The target is cytochrome c-551 from Pseudomonas aeruginosa.

Target sequence: EDPEVLFKNKGCVACHAIDTKMVGPAYKDVAAKFAGQAGAEAELAQRIKNGSQGVWGPIPMPPNAVSDDEAQTLAKWVLSQK

Starting minibinder sequence: RTFRAVLEEAARGATSARELRAFFRRAYAKLDRVRRRLRRRGDPEDEAFIREKQRELRRVRRRQLRRFQ

Computed backbone of the complex, before any changes:
Amino acid sequence: EDPEVLFKNKGCVACHAIDTKMVGPAYKDVAAKFAGQAGAEAELAQRIKNGSQGVWGPIPMPPNAVSDDEAQTLAKWVLSQK
Amino acid sequence: RTFRAVLEEAARGATSARELRAFFRRAYAKLDRVRRRLRRRGDPEDEAFIREKQRELRRVRRRQLRRFQ
């Protein structure tokens, strides 16, 4: 499934942009933080599905209504941003 | 780039008022989930920040819907 369609349809765009911090981090910054880390895709997919807090500041990312496959697709796409 | 500019760019691909309203409904709901978590946590400054983003989102929606008048 197209990750940009997921990005919009799951509401991620309310908090994230590729190149600038909004409510949450810019995806380029996320990709840079995980660059070269083994298992980064799986970890990010888990955070997308289950939510995350504390890594990027005080505002949490809530759990997202995504399947495992959708979370993996988004994680791969986010990590590809340079 | 501002929050408004990002949302306006992302919304520009919508081809109908129905599609646009669905886009903004999903974005607003996501911010509302964040807001509710911050409220439960007792974090009024961060909750207020999200309420402001929700207000900005509604203004962008209103402006974008004029494309289909």
């Amino acid at each position: 499934e197209d990750p940009e369609v997921l990005f919009k349809n799951k509401g991620c765009v309310a908090c994230h942009a590729i190149d600038t911090k909004m409510v949450g981090p810019a995806y380029k910054d996320v990709a840079a933080k995980f660059a070269g880390q083994a298992g980064a895709e799986a970890e990010l997919a888990q955070r997308i599905k289950n939510g995350s807090q504390g890594v990027w500041g005080p505002i949490p990312m809530p759990p997202n209504a995504v399947s495992d496959d959708e979370a993996q697709t988004l994680a791969k796409w986010v990590l590809s941003q340079k | 780039r501002t929050f408004r500019a990002v949302l306006e760019e992302a919304a520009r691909g919508a081809t109908s008022a129905r599609e646009l309203r669905a886009f903004f409904r999903r974005a607003y709901a996501k911010l509302d989930r964040v807001r509710r978590r911050l409220r439960r946590r007792g974090d009024p400054e961060d909750e207020a920040f999200i309420r402001e983003k929700q207000r900005e989102l509604r203004r962008v929606r209103r402006r974008q819907l004029r494309r289909f008048q």

Every structure here is predicted, and every verdict on binding is computed from those structures rather than measured.

## Position 26

The binder's R26 rests against target N9 and hydrogen-bonds to both its backbone and side chain. In which direction does R to Y at position 26 push predicted binding?

Downward. The mutant has no reliably modelled binding pose, perhaps because a rigid tyrosine cannot reproduce arginine's hydrogen bonds. The starting design remains the parent, the sequence on which the next mutant is built.

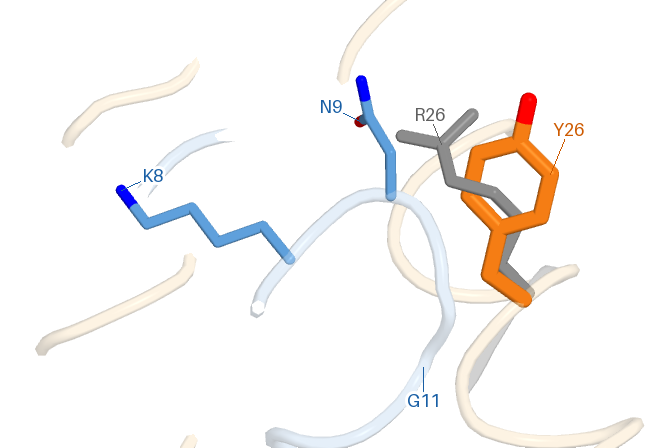
R to Y at position 26, with the old side chain in gray, the new one in orange and target K8, N9 and G11 in blue. Each close-up shows one of several predicted models, with close polar atoms joined by dashes; the text counts only contacts that most of the models share.

## Positions 6 and 37

Binder V6 touches target A17 and M22, while R37 lies against target P60 and P62. Can a mutant with V to H at position 6 and R to M at position 37 out-bind the parent?

Yes, by a wide predicted margin, and it becomes the parent. H6 keeps valine's contacts, reaches target V13 and hydrogen-bonds to the backbone of V13 and H16. M37 covers the same prolines, and binder R1 trades a salt bridge with target D19 for contact with M22. The new hydrogen bonds are a plausible explanation, though the two substitutions share the credit.

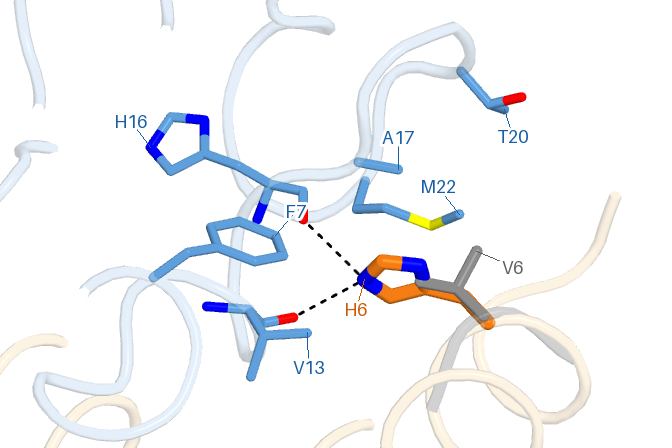
V to H at position 6, near target V13, H16, A17 and M22.

## Positions 27 and 38

In the binder's second helix, A27 only grazes target A14, and L38 leans on target P60. Does A to N at position 27, with L to A at position 38, improve binding?

No, predicted binding is far worse. N27 meets target G11 and A14 and hydrogen-bonds to the A14 backbone, but A38 has no lasting contact, and binder A10 and F23 both let go of target K8. These losses may outweigh the added bond.

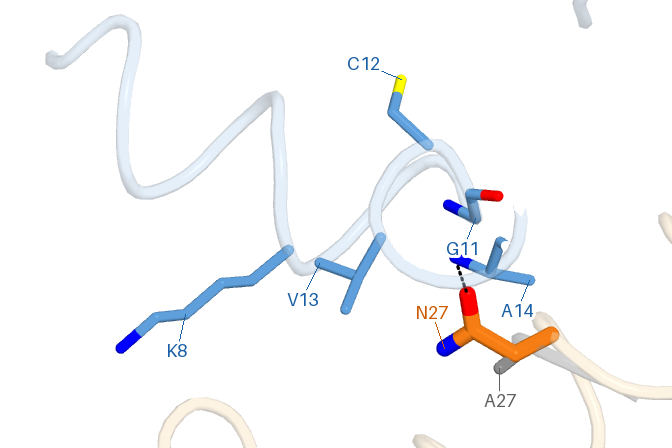
A to N at position 27, near target G11, V13 and A14.

## Positions 26 and 30

Binder R26 holds target N9, while K30 touches target G11 and hydrogen-bonds to N64 and the K10 backbone. Would R to T at position 26 plus K to E at position 30 give a better binder?

No, a much worse one is predicted, with no dependable pose. Threonine is probably too short to replace arginine, and glutamate cannot donate hydrogen bonds as lysine does. Either or both could be responsible.

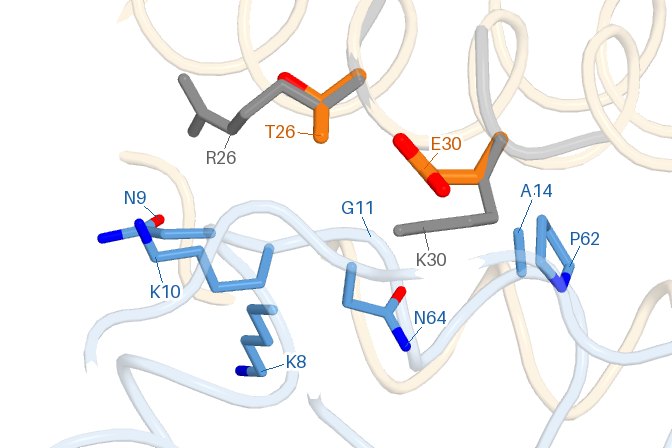
R to T at position 26 and K to E at position 30, near target N9, K10, G11 and N64.

## Positions 27 and 46

Binder A27 brushes target A14, and D46, in the third helix, sits against target I59. What is the expected affinity change for A to L at position 27 with D to S at position 46?

An increase, so this mutant becomes the parent. L27 settles onto target V13 and A14, while S46 only skims P58 and I59. Binder V34 gains target P60 and L38 gains I59, although L31 loses A14 and R1 loses M22. Leucine may fill a hydrophobic gap, and removing a charge beside I59 may also help.

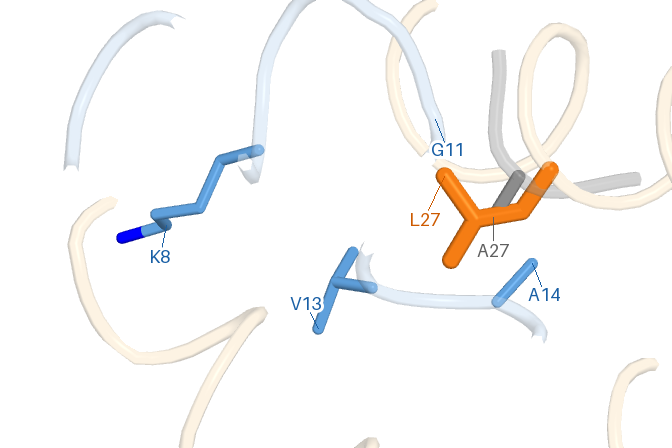
A to L at position 27, near target V13 and A14.

## Positions 5 and 50

Binder A5 has no consistent target contact, whereas I50 touches target V23 and I59. Is A to E at position 5, with I to L at position 50, likely to make the binder stickier?

No, predicted binding is about the same, and the parent stays. E5 also finds no partner, and L50 reaches the same two residues, suggesting that either hydrophobic side chain suits this patch.

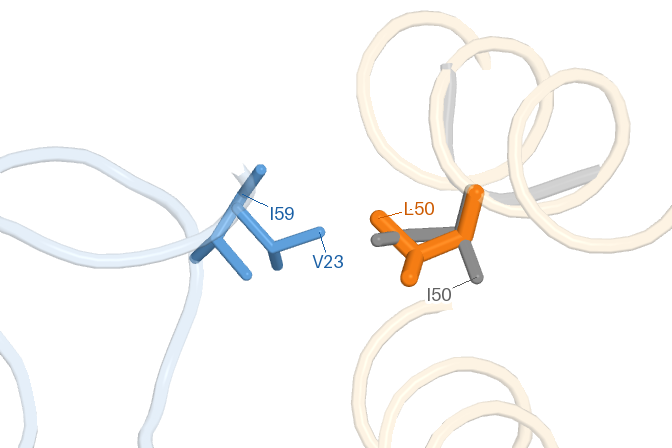
I to L at position 50, near target V23 and I59.

## Position 12

R12, in the binder's first helix, has no stable hold on the target. Which way does R to A at position 12 move predicted binding?

It essentially stays put, so the substitution is not kept. Alanine makes no lasting contact either, and despite small shifts elsewhere, the interface does not seem to need this charge.

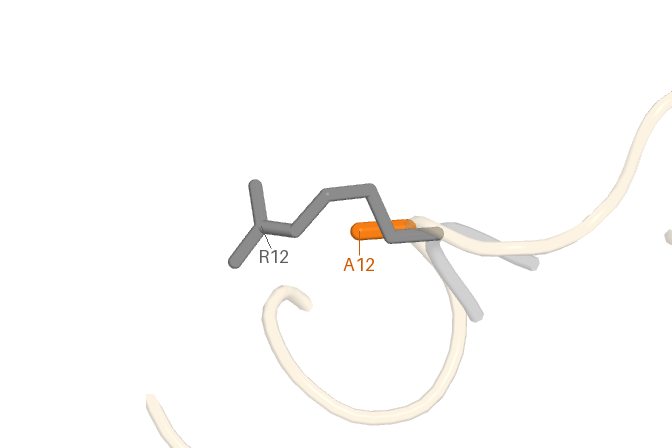
R to A at position 12, with no target residue close enough to draw.

## Positions 4 and 7

Binder R4 has no regular partner on the target, and L7 only brushes target V13. Can R to E at position 4 with L to Q at position 7 beat the parent?

No, the prediction is a tie, and the parent is retained. E4 stays unengaged, Q7 hydrogen-bonds to the target's V13 backbone, and binder K30 and L31 pick up target A14. The new bond may merely repay the cost of pulling glutamine away from water.

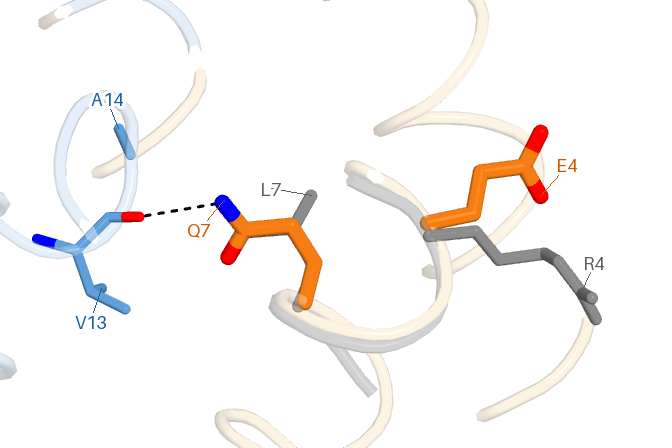
R to E at position 4 and L to Q at position 7, with target V13 and A14.

## Position 37

Binder M37 lies across target P60 and P62. Does M to A at position 37 make it bind better?

No, predicted binding slips slightly. A37 scarcely reaches P60, and binder V34 loses that proline too. A longer side chain appears to earn a modest benefit by covering these nonpolar rings.

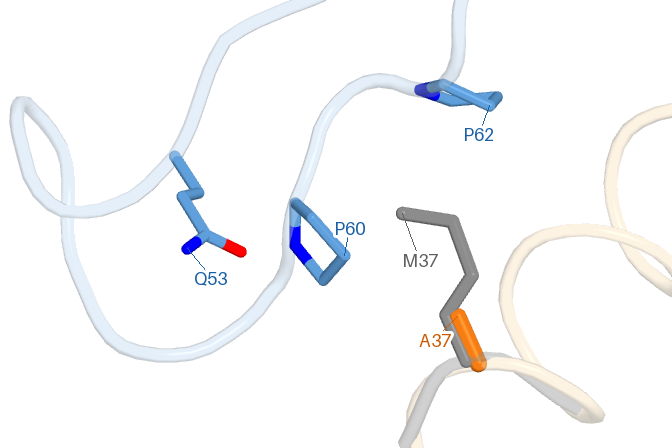
M to A at position 37, near target Q53, P60 and P62.

## Positions 27 and 48

Binder L27 covers target V13 and A14, while A48 makes no persistent contact. Would ordering L to N at position 27 with A to R at position 48 get you a better binder?

No, it is predicted to be worse. R48 does not engage the target. N27 again touches target G11 and A14 and bonds to the A14 backbone, but it gives up V13. Both asparagine mutants fall behind, hinting that a small polar residue fits poorly here, though neither tests it alone.

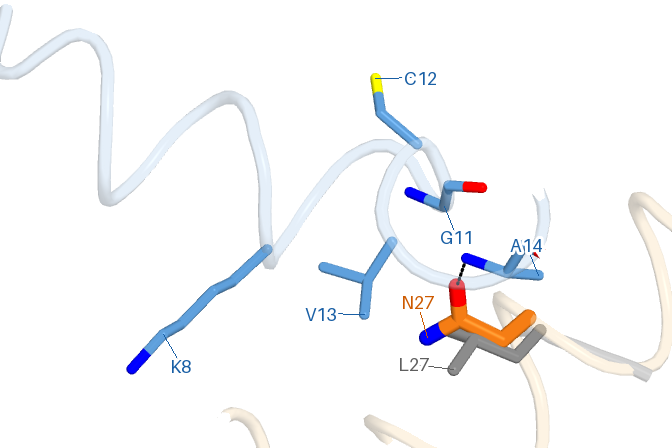
L to N at position 27, near target G11, V13 and A14.

## Position 6

Binder H6 nestles against target V13, A17 and M22, hydrogen-bonding to the V13 and H16 backbone. What affinity change is expected from H to M at position 6?

A large decrease, with no convincing pose. Methionine offers hydrophobic bulk but lacks the ring nitrogens that let histidine donate and accept hydrogen bonds. This supports the idea that those bonds anchor the first helix.

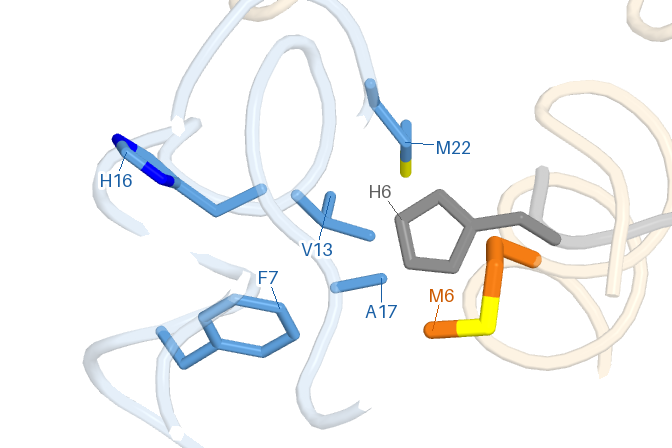
H to M at position 6, near target V13, H16, A17 and M22.

## Position 3

Near the start of the binder, F3 rests on target M22. Is F to Y at position 3 likely to tighten its grip?

Yes, binding is predicted to improve, and this mutant becomes the parent. Y3 keeps M22, adds contact with target A14 and hydrogen-bonds to its backbone. Binder L31 also regains A14. The added hydroxyl probably supplies a bond without sacrificing the ring's packing.

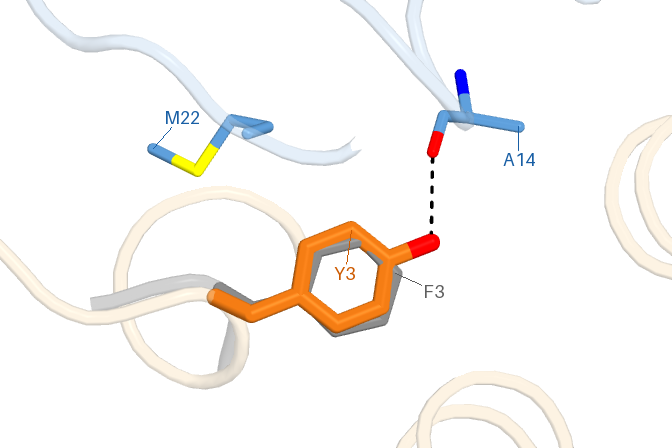
F to Y at position 3, near target A14 and M22.

## Positions 30 and 49

Binder K30 links target K10, G11 and N64, and F49 covers target V23 and I59. Does K to Q at position 30, with F to V at position 49, strengthen binding?

No, it weakens in the prediction. Q30 preserves lysine's contacts, hydrogen bonds included, while V49 loses V23 and hardly reaches I59. Binder A10 also loses its bond to target K8. Reduced hydrophobic coverage is a likely cause, but lysine's missing charge could matter too.

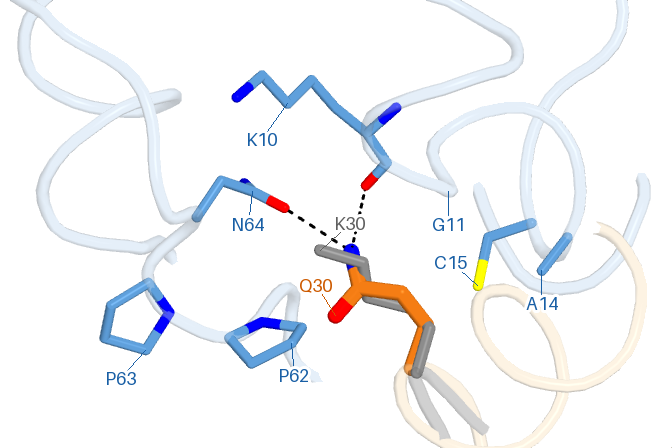
K to Q at position 30, near target K10, G11 and N64.

## Position 34

Binder V34 tucks against target P60 and P62. Can V to W at position 34 outdo the parent?

No, its predicted binding falls far short, and no trustworthy pose emerges. Tryptophan is probably too bulky for a spot where the second helix runs close to the target's proline-rich loop.

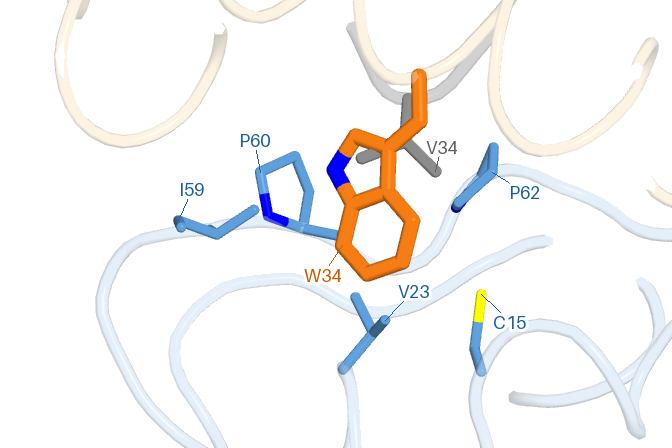
V to W at position 34, near target I59, P60 and P62.

## Position 31

Binder L31 touches target A14. Does L to I at position 31 help binding?

No, predicted binding is about level, so the parent stands. I31 keeps A14, and binder R33 adds target P63. The two similarly sized hydrophobic side chains seem to do the same job.

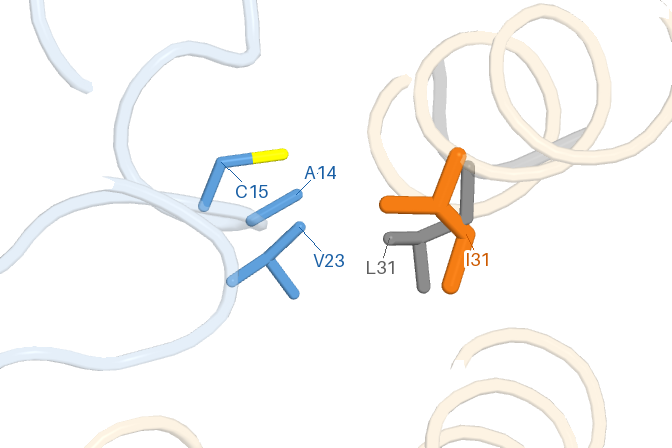
L to I at position 31, near target A14, C15 and V23.

## Positions 3 and 27

Binder Y3 touches target A14 and M22 and bonds to the A14 backbone, while L27 sits on target V13 and A14. Would Y to W at position 3 with L to M at position 27 deliver a better binder?

No, a far worse one is predicted. W3 keeps the hydrogen bond and M22 but no longer packs against A14, while M27 keeps leucine's contacts and adds target G11. Binder A10 trades its bond to target K8 for contact with V13, L31 loses A14, and L38 loses I59. The new shapes may unsettle the fit, though the contacts do not fully explain so large a drop.

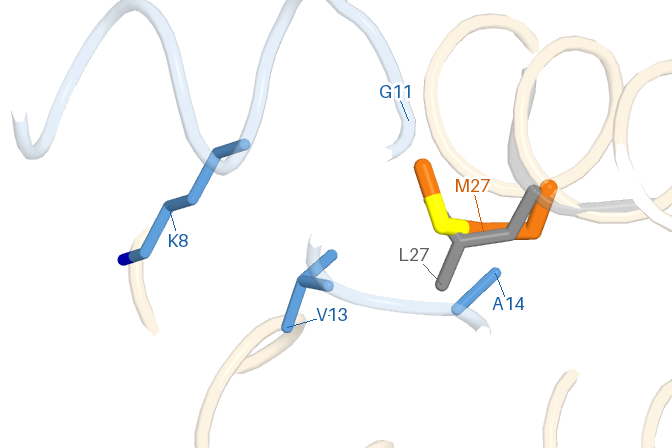
L to M at position 27, near target G11, V13 and A14.

## What the target asks of a binder

The best design is the parent established by F to Y at position 3. It also carries V to H at position 6, A to L at position 27, R to M at position 37 and D to S at position 46. It is predicted to bind far better than the start, with a confidently modelled interface.

Final sequence: RTYRAHLEEAARGATSARELRAFFRRLYAKLDRVRRMLRRRGDPESEAFIREKQRELRRVRRRQLRRFQ

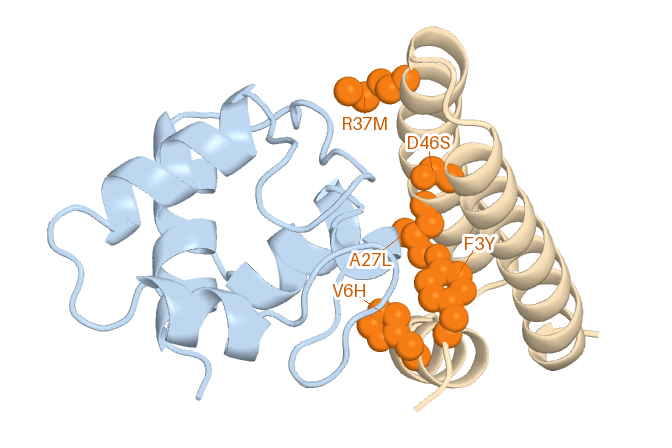
The final complex, with the target in pale blue, the binder in pale orange and side chains that differ from the start as orange spheres.

The predictions favor first-helix rings that both pack and hydrogen-bond to the target backbone: tyrosine at position 3 for A14, and histidine at position 6 for V13 and H16. On the second helix, they favor long hydrogen-bond donors, with R26 facing target N9 and K30 facing target K10 and N64.

Much of the rest calls for well-sized hydrophobic side chains. The favored set puts leucine at position 27 and leucine or isoleucine at 31 near target A14. Compact V34, longer M37 and L38 cover the target's I59, P60 and P62, while F49 and isoleucine or leucine at 50 serve the V23 and I59 patch. The evidence at positions 27, 30, 38, 49 and 50 comes only from paired substitutions, so it is less certain.

The predictions argue against methionine at position 6, tyrosine at 26 and tryptophan at 34. More tentatively, they disfavor asparagine at 27, a negative charge at 30 and smaller side chains at 38 or 49, and tryptophan at 3 fares badly when paired with methionine at 27. Changing charges away from the interface, at positions 4, 5 and 12, brings no evident predicted gain.